Sequence variants of a nanobody against diadenosine hexaphosphate hydrolase

The target is diadenosine hexaphosphate hydrolase from Bacillales: MPLTVWKGAAAVVVEEGRMLMIKSKETNAWSIPSGGLEESETPEQACIREVWEETGYKVAIHEELPVKRTQIGDYDVTTHYFLCEKIAGFISYQDPDAEVEEIGWKTAEEISGLVHNYPEDVEMLVSLVQKSVGEEV

The starting nanobody, numbered sequentially rather than by an antibody scheme, is: EVQLVESGGGLVQPGRSLTLSCAASGSISNNPIDGWYRQAPGKQRELVAAIASGGTDYADSVKGRFTISRDNAKNSIYLQMNSLRPEDTALYYCARVYVGYGEKLYWGQGTQVTVSS

Predicted complex (target, then binder):
């Protein structure tokens, strides 16, 4: 029954025990930078593009994380997750759809306390940000 | 706000074709999922076709007969319905959902398709 037509990429950008997160104007809730693949785009390219569009940061991908498959209404949605490092840039609202309300670097404790667009991600996000405290990612 | 407006419905004979159009308005992301749903009298609304960046997909009941397409420059979604049958009679809705900004689903008001001799 569910139809499978959507693929996207999401960026887990960590730095010194904090994770880059955005707050959506539409939902008033937080998520990591993410969005759908554009035509002829690889998931890696989409990941890097979405971070730049939504936050103004340039990132490098360190590692591919497990792919998430979920159901939104009548649709199966596939999202590729990548562990990323910021390499350049300043916060700048380049979001062409003007959907970003706030951008922030969040600690593990803050992530646990936020209202999330995707609550199923929280355990993974907390784990990844905690690992970054003892290591350079 | 996103608004969706369907058009192109009508009364047609079995075996004929019809094209539905859905015009979206407002500022729109390029990566939504767009779908055509239908609701026949006394039945639940069902998804019959969908299109997004990953391609197209169809419910088994319309596969091979219906084709969804969209023109991103015009912000328009189409449903080509061929070999229409009386059981295709329904109110047809287009719908849009944005992924990555929460799961906001937008609906049109519908266009009636009646397939009858």
């Amino acid at each position: 029954m569910p139809l499978t037509v959507w693929k996207g990429a999401a960026a887990v950008v960590v730095e010194e025990g904090r994770m880059l997160m955005i707050k959506s104007k539409e939902t008033n809730a937080w998520s990591i930078p993410s969005g759908g693949l554009e035509e002829s785009e690889t998931p890696e390219q989409a990941c890097i593009r979405e971070v730049w569009e939504e936050t103004g940061y340039k990132v490098a991908i360190h590692e591919e994380l497990p792919v998430k498959r979920t159901q939104i209404g009548d649709y199966d949605v596939t999202t590729h997750y990548f562990l990323c490092e910021k390499i350049a840039g300043f916060i700048s609202y380049q979001d062409p759809d003007a959907e970003v309300e706030e951008i922030g670097w969040k600690t593990a404790e803050e992530i646990s306390g936020l209202v999330h667009n995707y609550p199923e991600d929280v355990e993974m996000l907390v784990s990844l940000v905690q690992k970054s405290v003892g290591e350079e990612v | 706000e996103v608004q969706l407006v369907e058009s192109g419905g009508g009364l047609v004979q079995p075996g004929r074709s019809l094209t539905l159009s859905c015009a979206a308005s407002g500022s729109i992301s390029n990566n939504p999922i767009d779908g055509w749903y239908r609701q026949a009298p006394g039945k639940q609304r069902e998804l019959v076709a969908a299109i997004a960046s990953g391609g197209t997909d169809y419910a088994d009941s319309v596969k091979g007969r219906f084709t969804i397409s969209r023109d991103n420059a015009k912000n328009s979604i189409y449903l080509q319905m061929n070999s229409l049958r009386p059981e295709d009679t329904a109110l047809y809705y287009c719908a849009r959902v944005y992924v990555g900004y929460g799961e906001k689903l937008y609906w049109g008001q519908g266009t009636q398709v009646t397939v009858s001799s």

Every structure and binding outcome described here comes from computation, not from experiment.

Trial 1. With A50F and G54Y in CDR2, the modelled complex seems far more loosely bound. In the starting binder, A50 rests against target L3, V5 and Y75, while G54 forms a backbone hydrogen bond with target V5. The variant cannot be placed reliably, so its contacts are unknown. Aromatic rings may be too large for so close an approach, though either mutation could be responsible. The start remains the parent sequence.

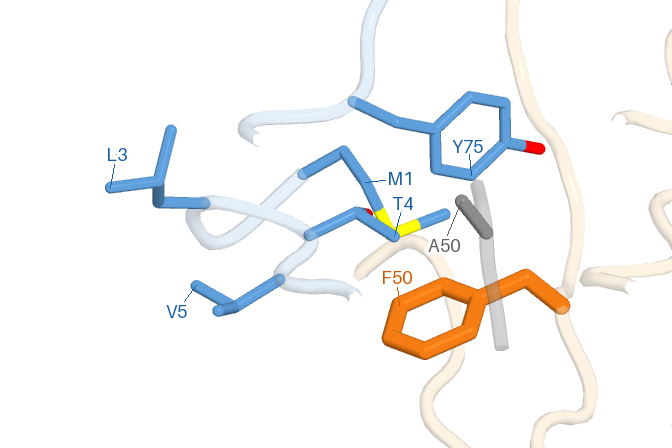
Binder A50F near target L3, V5 and Y75, with the old side chain gray, the new one orange and target residues blue. Throughout, dashed lines are the polar contacts of just the one model drawn; the text goes by what most predictions agree on, which may be fewer bonds.

Trial 2. With N31M in CDR1 and V99D in CDR3, the binder is predicted to hold the target much less firmly. Binder N31 hydrogen-bonds to target W6 and G36, and binder V99 lies against target W6 and I72. No dependable arrangement emerges for the variant. Methionine lacks asparagine's amide, and aspartate brings charge to a nonpolar patch, so both are plausible causes. Neither is kept.

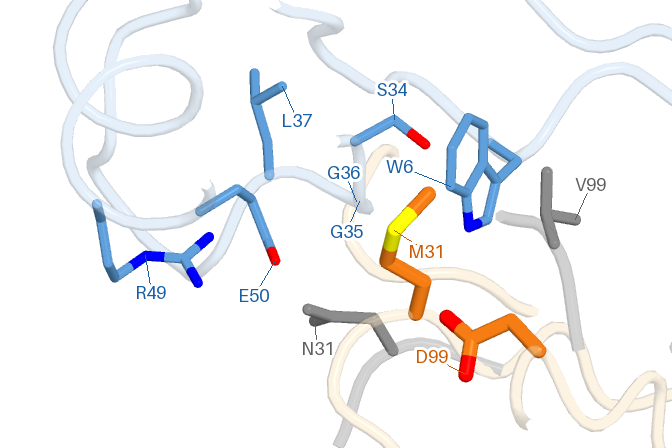
Binder N31M and V99D laid onto the parent's pose, with target W6, G36 and their neighbours.

Trial 3. Once A52G is introduced in CDR2, the binder is expected to bind more tightly. Alanine contacts target V5 and W6, whereas glycine only grazes V5. Next door, however, binder S53 gains a backbone hydrogen bond with target V5 and settles against target G36. Removing the methyl group probably gives the loop room or freedom to pair with the target's main chain. A52G joins the parent sequence.

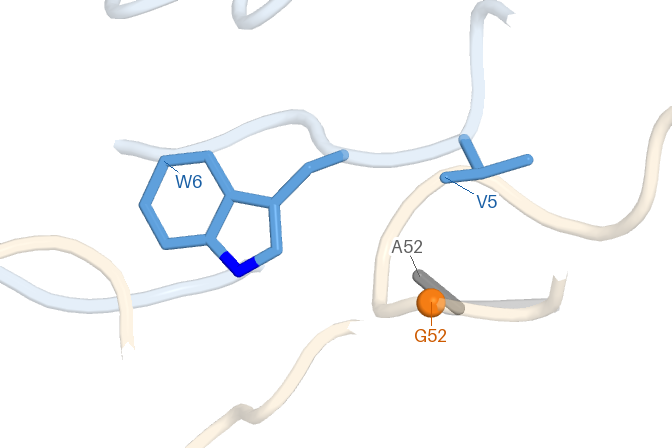
Binder A52G beside target V5 and W6.

Trial 4. For V97L and G100K in CDR3, the prediction is an improvement. Binder L97 touches target Y75, as valine does. Binder K100 forms salt bridges with target E50 and E54, hydrogen-bonds to the backbone of target S34 and lies along target S34 and G35. The backbone bond from binder G100 to target Y118 gives way to bonds from binder V99 and Y101. A long, positive side chain suits these helical glutamates, although its share of the gain cannot be separated from leucine's. Both mutations are carried forward.

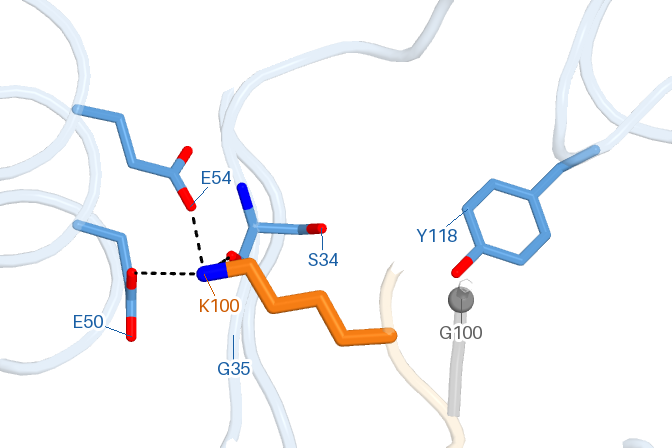
Binder G100K with target S34, G35, E50, E54 and Y118.

Trial 5. Placing G35I in CDR1 and E103V in CDR3 strongly disfavors predicted binding. Binder I35 presses on target Y75, which glycine hardly reaches, and binder V103 retains the contact with target I72. In the binder's framework, Y37 gains a hydrogen bond to target Y75 but loses its hold on target D74, and L47 leaves target L3. The added bulk may displace this framework patch, though the lost charge could also matter. The parent sequence stands.

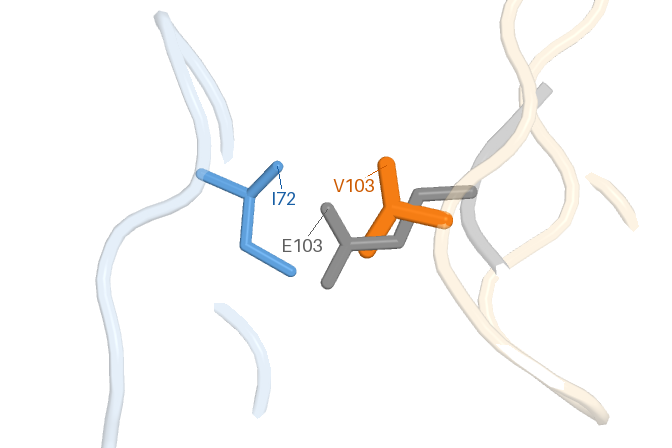
Binder E103V beside target I72.

Trial 6. Relative to the parent sequence, D57Y in CDR2 makes the nanobody a poorer predicted binder. Aspartate sits against target L3 and hydrogen-bonds to the backbone of target T4, whereas tyrosine merely brushes target V5. Hydrogen bonds appear elsewhere, but binder L47, A50 and S53 each lose some packing. A short hydrogen-bond acceptor seems to fit this stretch of target backbone better than a large ring, and D57 stays.

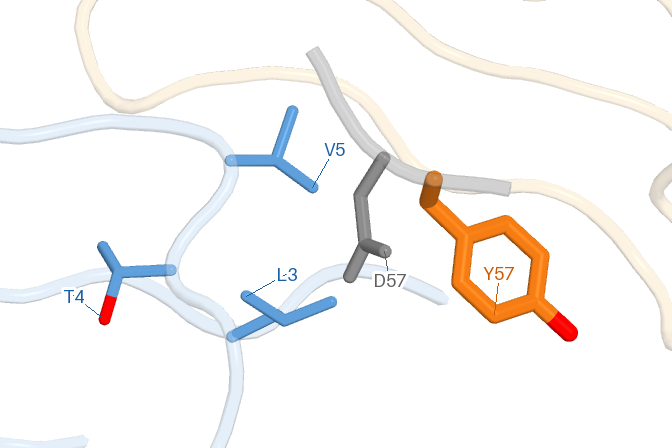
Binder D57Y with target L3, T4 and V5.

Trial 7. With I33V in CDR1 and I51L in CDR2, the computed complex seems more loosely bound. Binder residue 33 still meets target V5, W6 and Y75, and residue 51 remains at the fringe of target V5. Binder D57, however, loses its hydrogen bond to target T4. Valine may fill the hydrophobic patch less completely, but the contacts at the mutated positions do not explain the result. Both mutations are dropped.

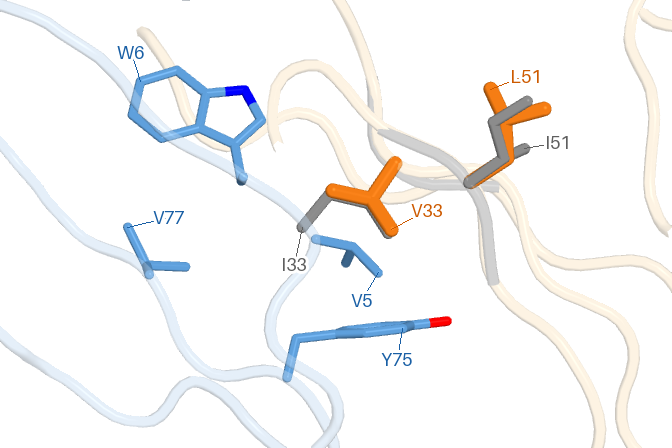
Binder I33V and I51L with target V5, W6, Y75 and V77.

Trial 8. With Y101N and G102S in CDR3, the binder is modelled as holding the target more firmly. Binder Y101 contacts target S24, E54 and E99; asparagine instead nestles against target N117 and hydrogen-bonds to it, keeping the backbone bond to target Y118. Binder S102 adds a hydrogen bond to target E26, where glycine offers only glancing contact with target N117 and Y118. Small polar groups appear to suit these loops, even though binder K100 loses its salt bridge to target E50. The pair enters the parent sequence together.

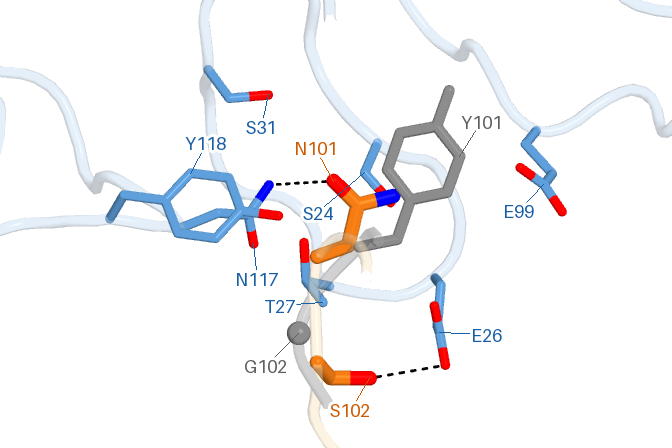
Binder Y101N and G102S with target S24, E26, E99, N117 and Y118.

Trial 9. Once S53R in CDR2 and K104R in CDR3 are introduced, predicted binding is far looser. Binder S53 hydrogen-bonds with target V5, W6 and K7 and tucks against target W6, G36 and L37. Arginine exchanges all of this for contact and a salt bridge with target E38. Binder R104 preserves lysine's salt bridge to target E26, so suspicion falls mainly on position 53, where a new charge pair seems a poor trade for a close-fitting network. The parent sequence is unchanged.

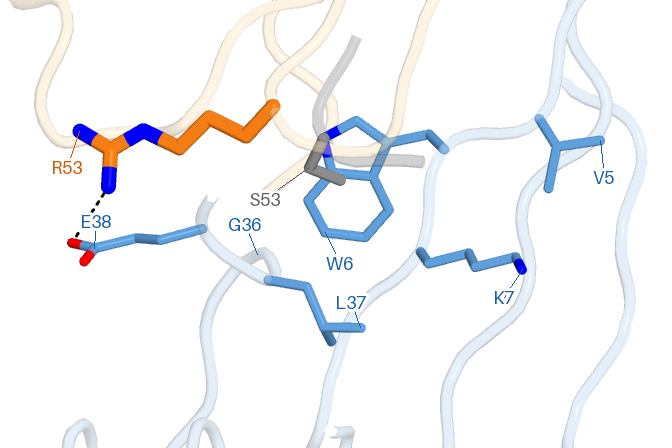
Binder S53R with target V5, W6, K7, G36, L37 and E38.

Trial 10. For S27Y in CDR1 and V99P in CDR3, the prediction is a setback. Binder Y27 reaches target E26, whereas serine has no lasting partner. Binder P99 keeps valine's contact with target W6 but not with I72, and nearby binder N101 lets go of target N117 and Y118. Proline restricts the backbone and may bend CDR3 away from those partners. Neither mutation is retained.

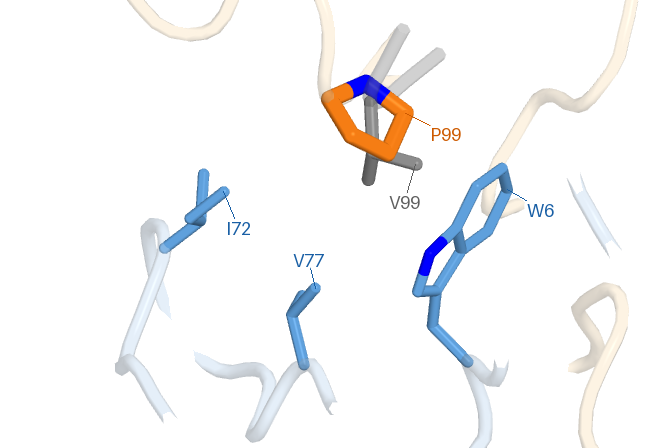
Binder V99P with target W6, I72 and V77.

Trial 11. S102H within CDR3 has a roughly neutral influence on predicted binding. Serine's hydrogen bond to target E26 is replaced by histidine resting on target T27. The interactions may be of similar worth, which suggests that this position tolerates some variety. The parent sequence keeps S102.

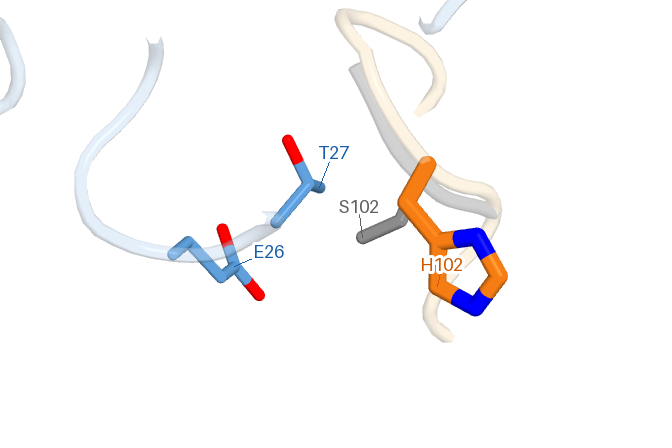
Binder S102H beside target E26 and T27.

Trial 12. Relative to the parent sequence, S29Q in CDR1 and S53M in CDR2 give a much poorer predicted binder. Glutamine loses serine's faint contact with target D97. Methionine leans on target K7 and L37 but makes none of the hydrogen bonds of binder S53. The binder shifts on the target, and its N31 separates from target G36. As with arginine, a long side chain at position 53 probably obstructs backbone pairing. The variant is set aside.

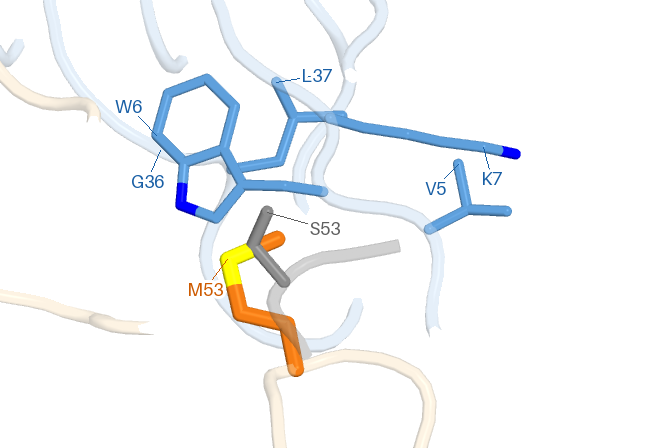
Binder S53M with target V5, W6, K7, G36 and L37.

Trial 13. With L97Y in CDR3, the modelled complex seems more loosely bound. Leucine and tyrosine both contact target I72 and Y75, while binder V99 moves from target I72 to V77 in the variant. These modest changes give no clear explanation, although a rigid ring with a hydroxyl may fit the nonpolar surface less well. Binder L97 stays.

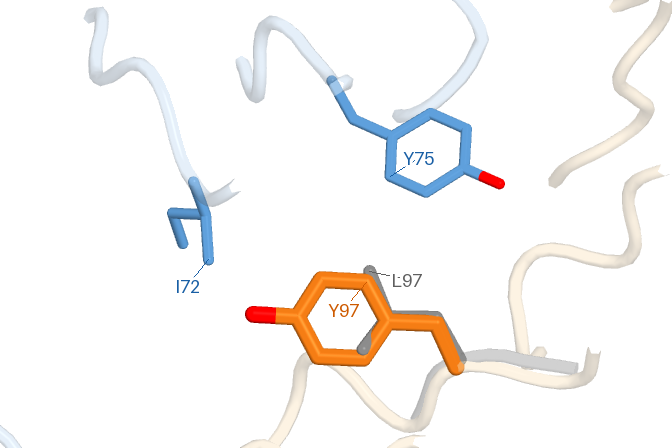
Binder L97Y beside target I72 and Y75.

Trial 14. With P32Y in CDR1, the binder is predicted to hold the target more firmly. Neither residue makes sustained contact with the target. Instead, binder N30 takes over from N31 the backbone hydrogen bond to target W6 and the packing against target G36, and also bonds to the G36 backbone. The benefit therefore looks indirect, perhaps because removing proline lets the loop rearrange. P32Y joins the parent sequence.

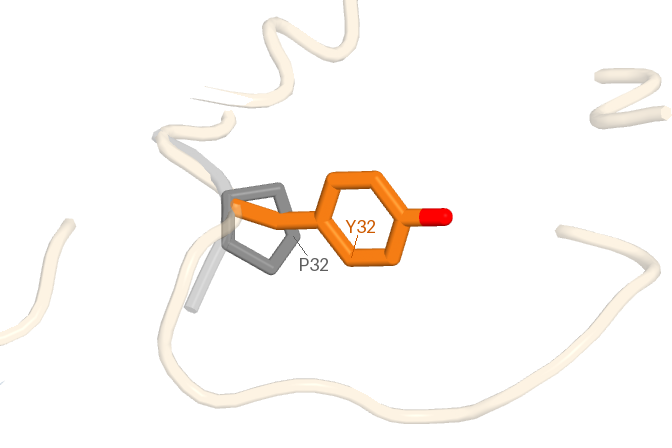
Binder P32Y, with no target residue near enough to be drawn.

Trial 15. Once N30T in CDR1 and G52K in CDR2 are introduced, the binder is expected to bind far more loosely. Threonine only skims target W6 and E38, giving up asparagine's bonds to target W6 and G36. Lysine reaches target T4 and W6, which glycine does not, but binder S53 loses its backbone bond with target V5. This agrees with trial 3, where a side chain at position 52 seems to hinder that pairing, though N30T may contribute too. Both are discarded.

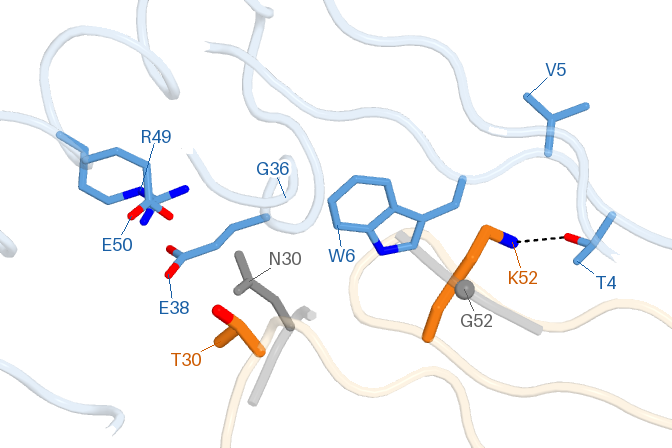
Binder N30T and G52K with target T4, V5, W6, G36 and E38.

Trial 16. For G35D in CDR1 and S53Y in CDR2, the prediction is a large setback. Binder D35 turns glycine's marginal contact with target Y75 into packing and a hydrogen bond. Binder Y53 spreads over target W6, G36, L37 and E38 without serine's hydrogen bonds. The binder moves, and although its K100 gains salt bridges, its N30 detaches from target W6 and G36. Bulk at either position may push the loops out of register. The parent sequence stands.

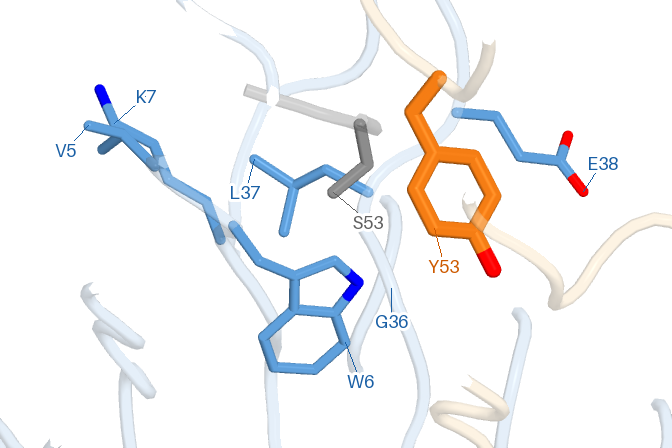
Binder S53Y with target V5, W6, K7, G36, L37 and E38.

The best design of the series is the variant from trial 14, which carries P32Y, A52G, V97L, G100K, Y101N and G102S. It is predicted to bind far better than the start, and its interface is modelled with confidence.

Its sequence is: EVQLVESGGGLVQPGRSLTLSCAASGSISNNYIDGWYRQAPGKQRELVAAIGSGGTDYADSVKGRFTISRDNAKNSIYLQMNSLRPEDTALYYCARLYVKNSEKLYWGQGTQVTVSS

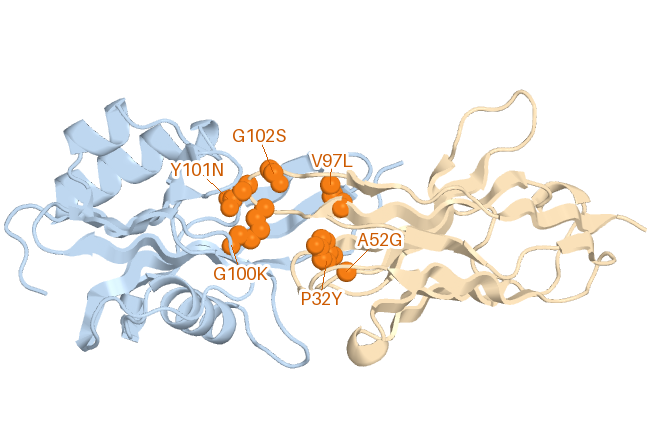
The whole final complex, with the target pale blue, the binder pale orange and side chains that differ from the start as orange spheres.

Against this target, the predictions favor a compact CDR2 that can lie along target residues L3 to K7. Glycine at binder position 52 appears to make room, S53, G54 and G55 pair with the backbone of target V5, and D57 bonds to target T4. In CDR1, they favor asparagines at 30 and 31 facing target G36, and tyrosine over proline at 32.

The nonpolar surface formed by target L3, V5, W6, I72, Y75 and V77 is matched by aliphatic side chains at binder I33, L47, A50, L97 and V99, with binder Y37 bonding to target D74 alongside. The favored CDR3 also supplies charge and small polar groups: K100 for target E54, K104 for target E26 and N101 for target N117 and Y118. Binder position 102 accepts serine or histidine about equally.

The predictions disfavor tyrosine at binder positions 57 and 97. Less directly, since the evidence comes from paired mutations, they argue against larger residues at 35, 50, 53 and 54, lysine at 52, and aspartate or proline at 99. Added side-chain contacts do not appear to repay the loss of close backbone pairing with the target's N-terminal segment.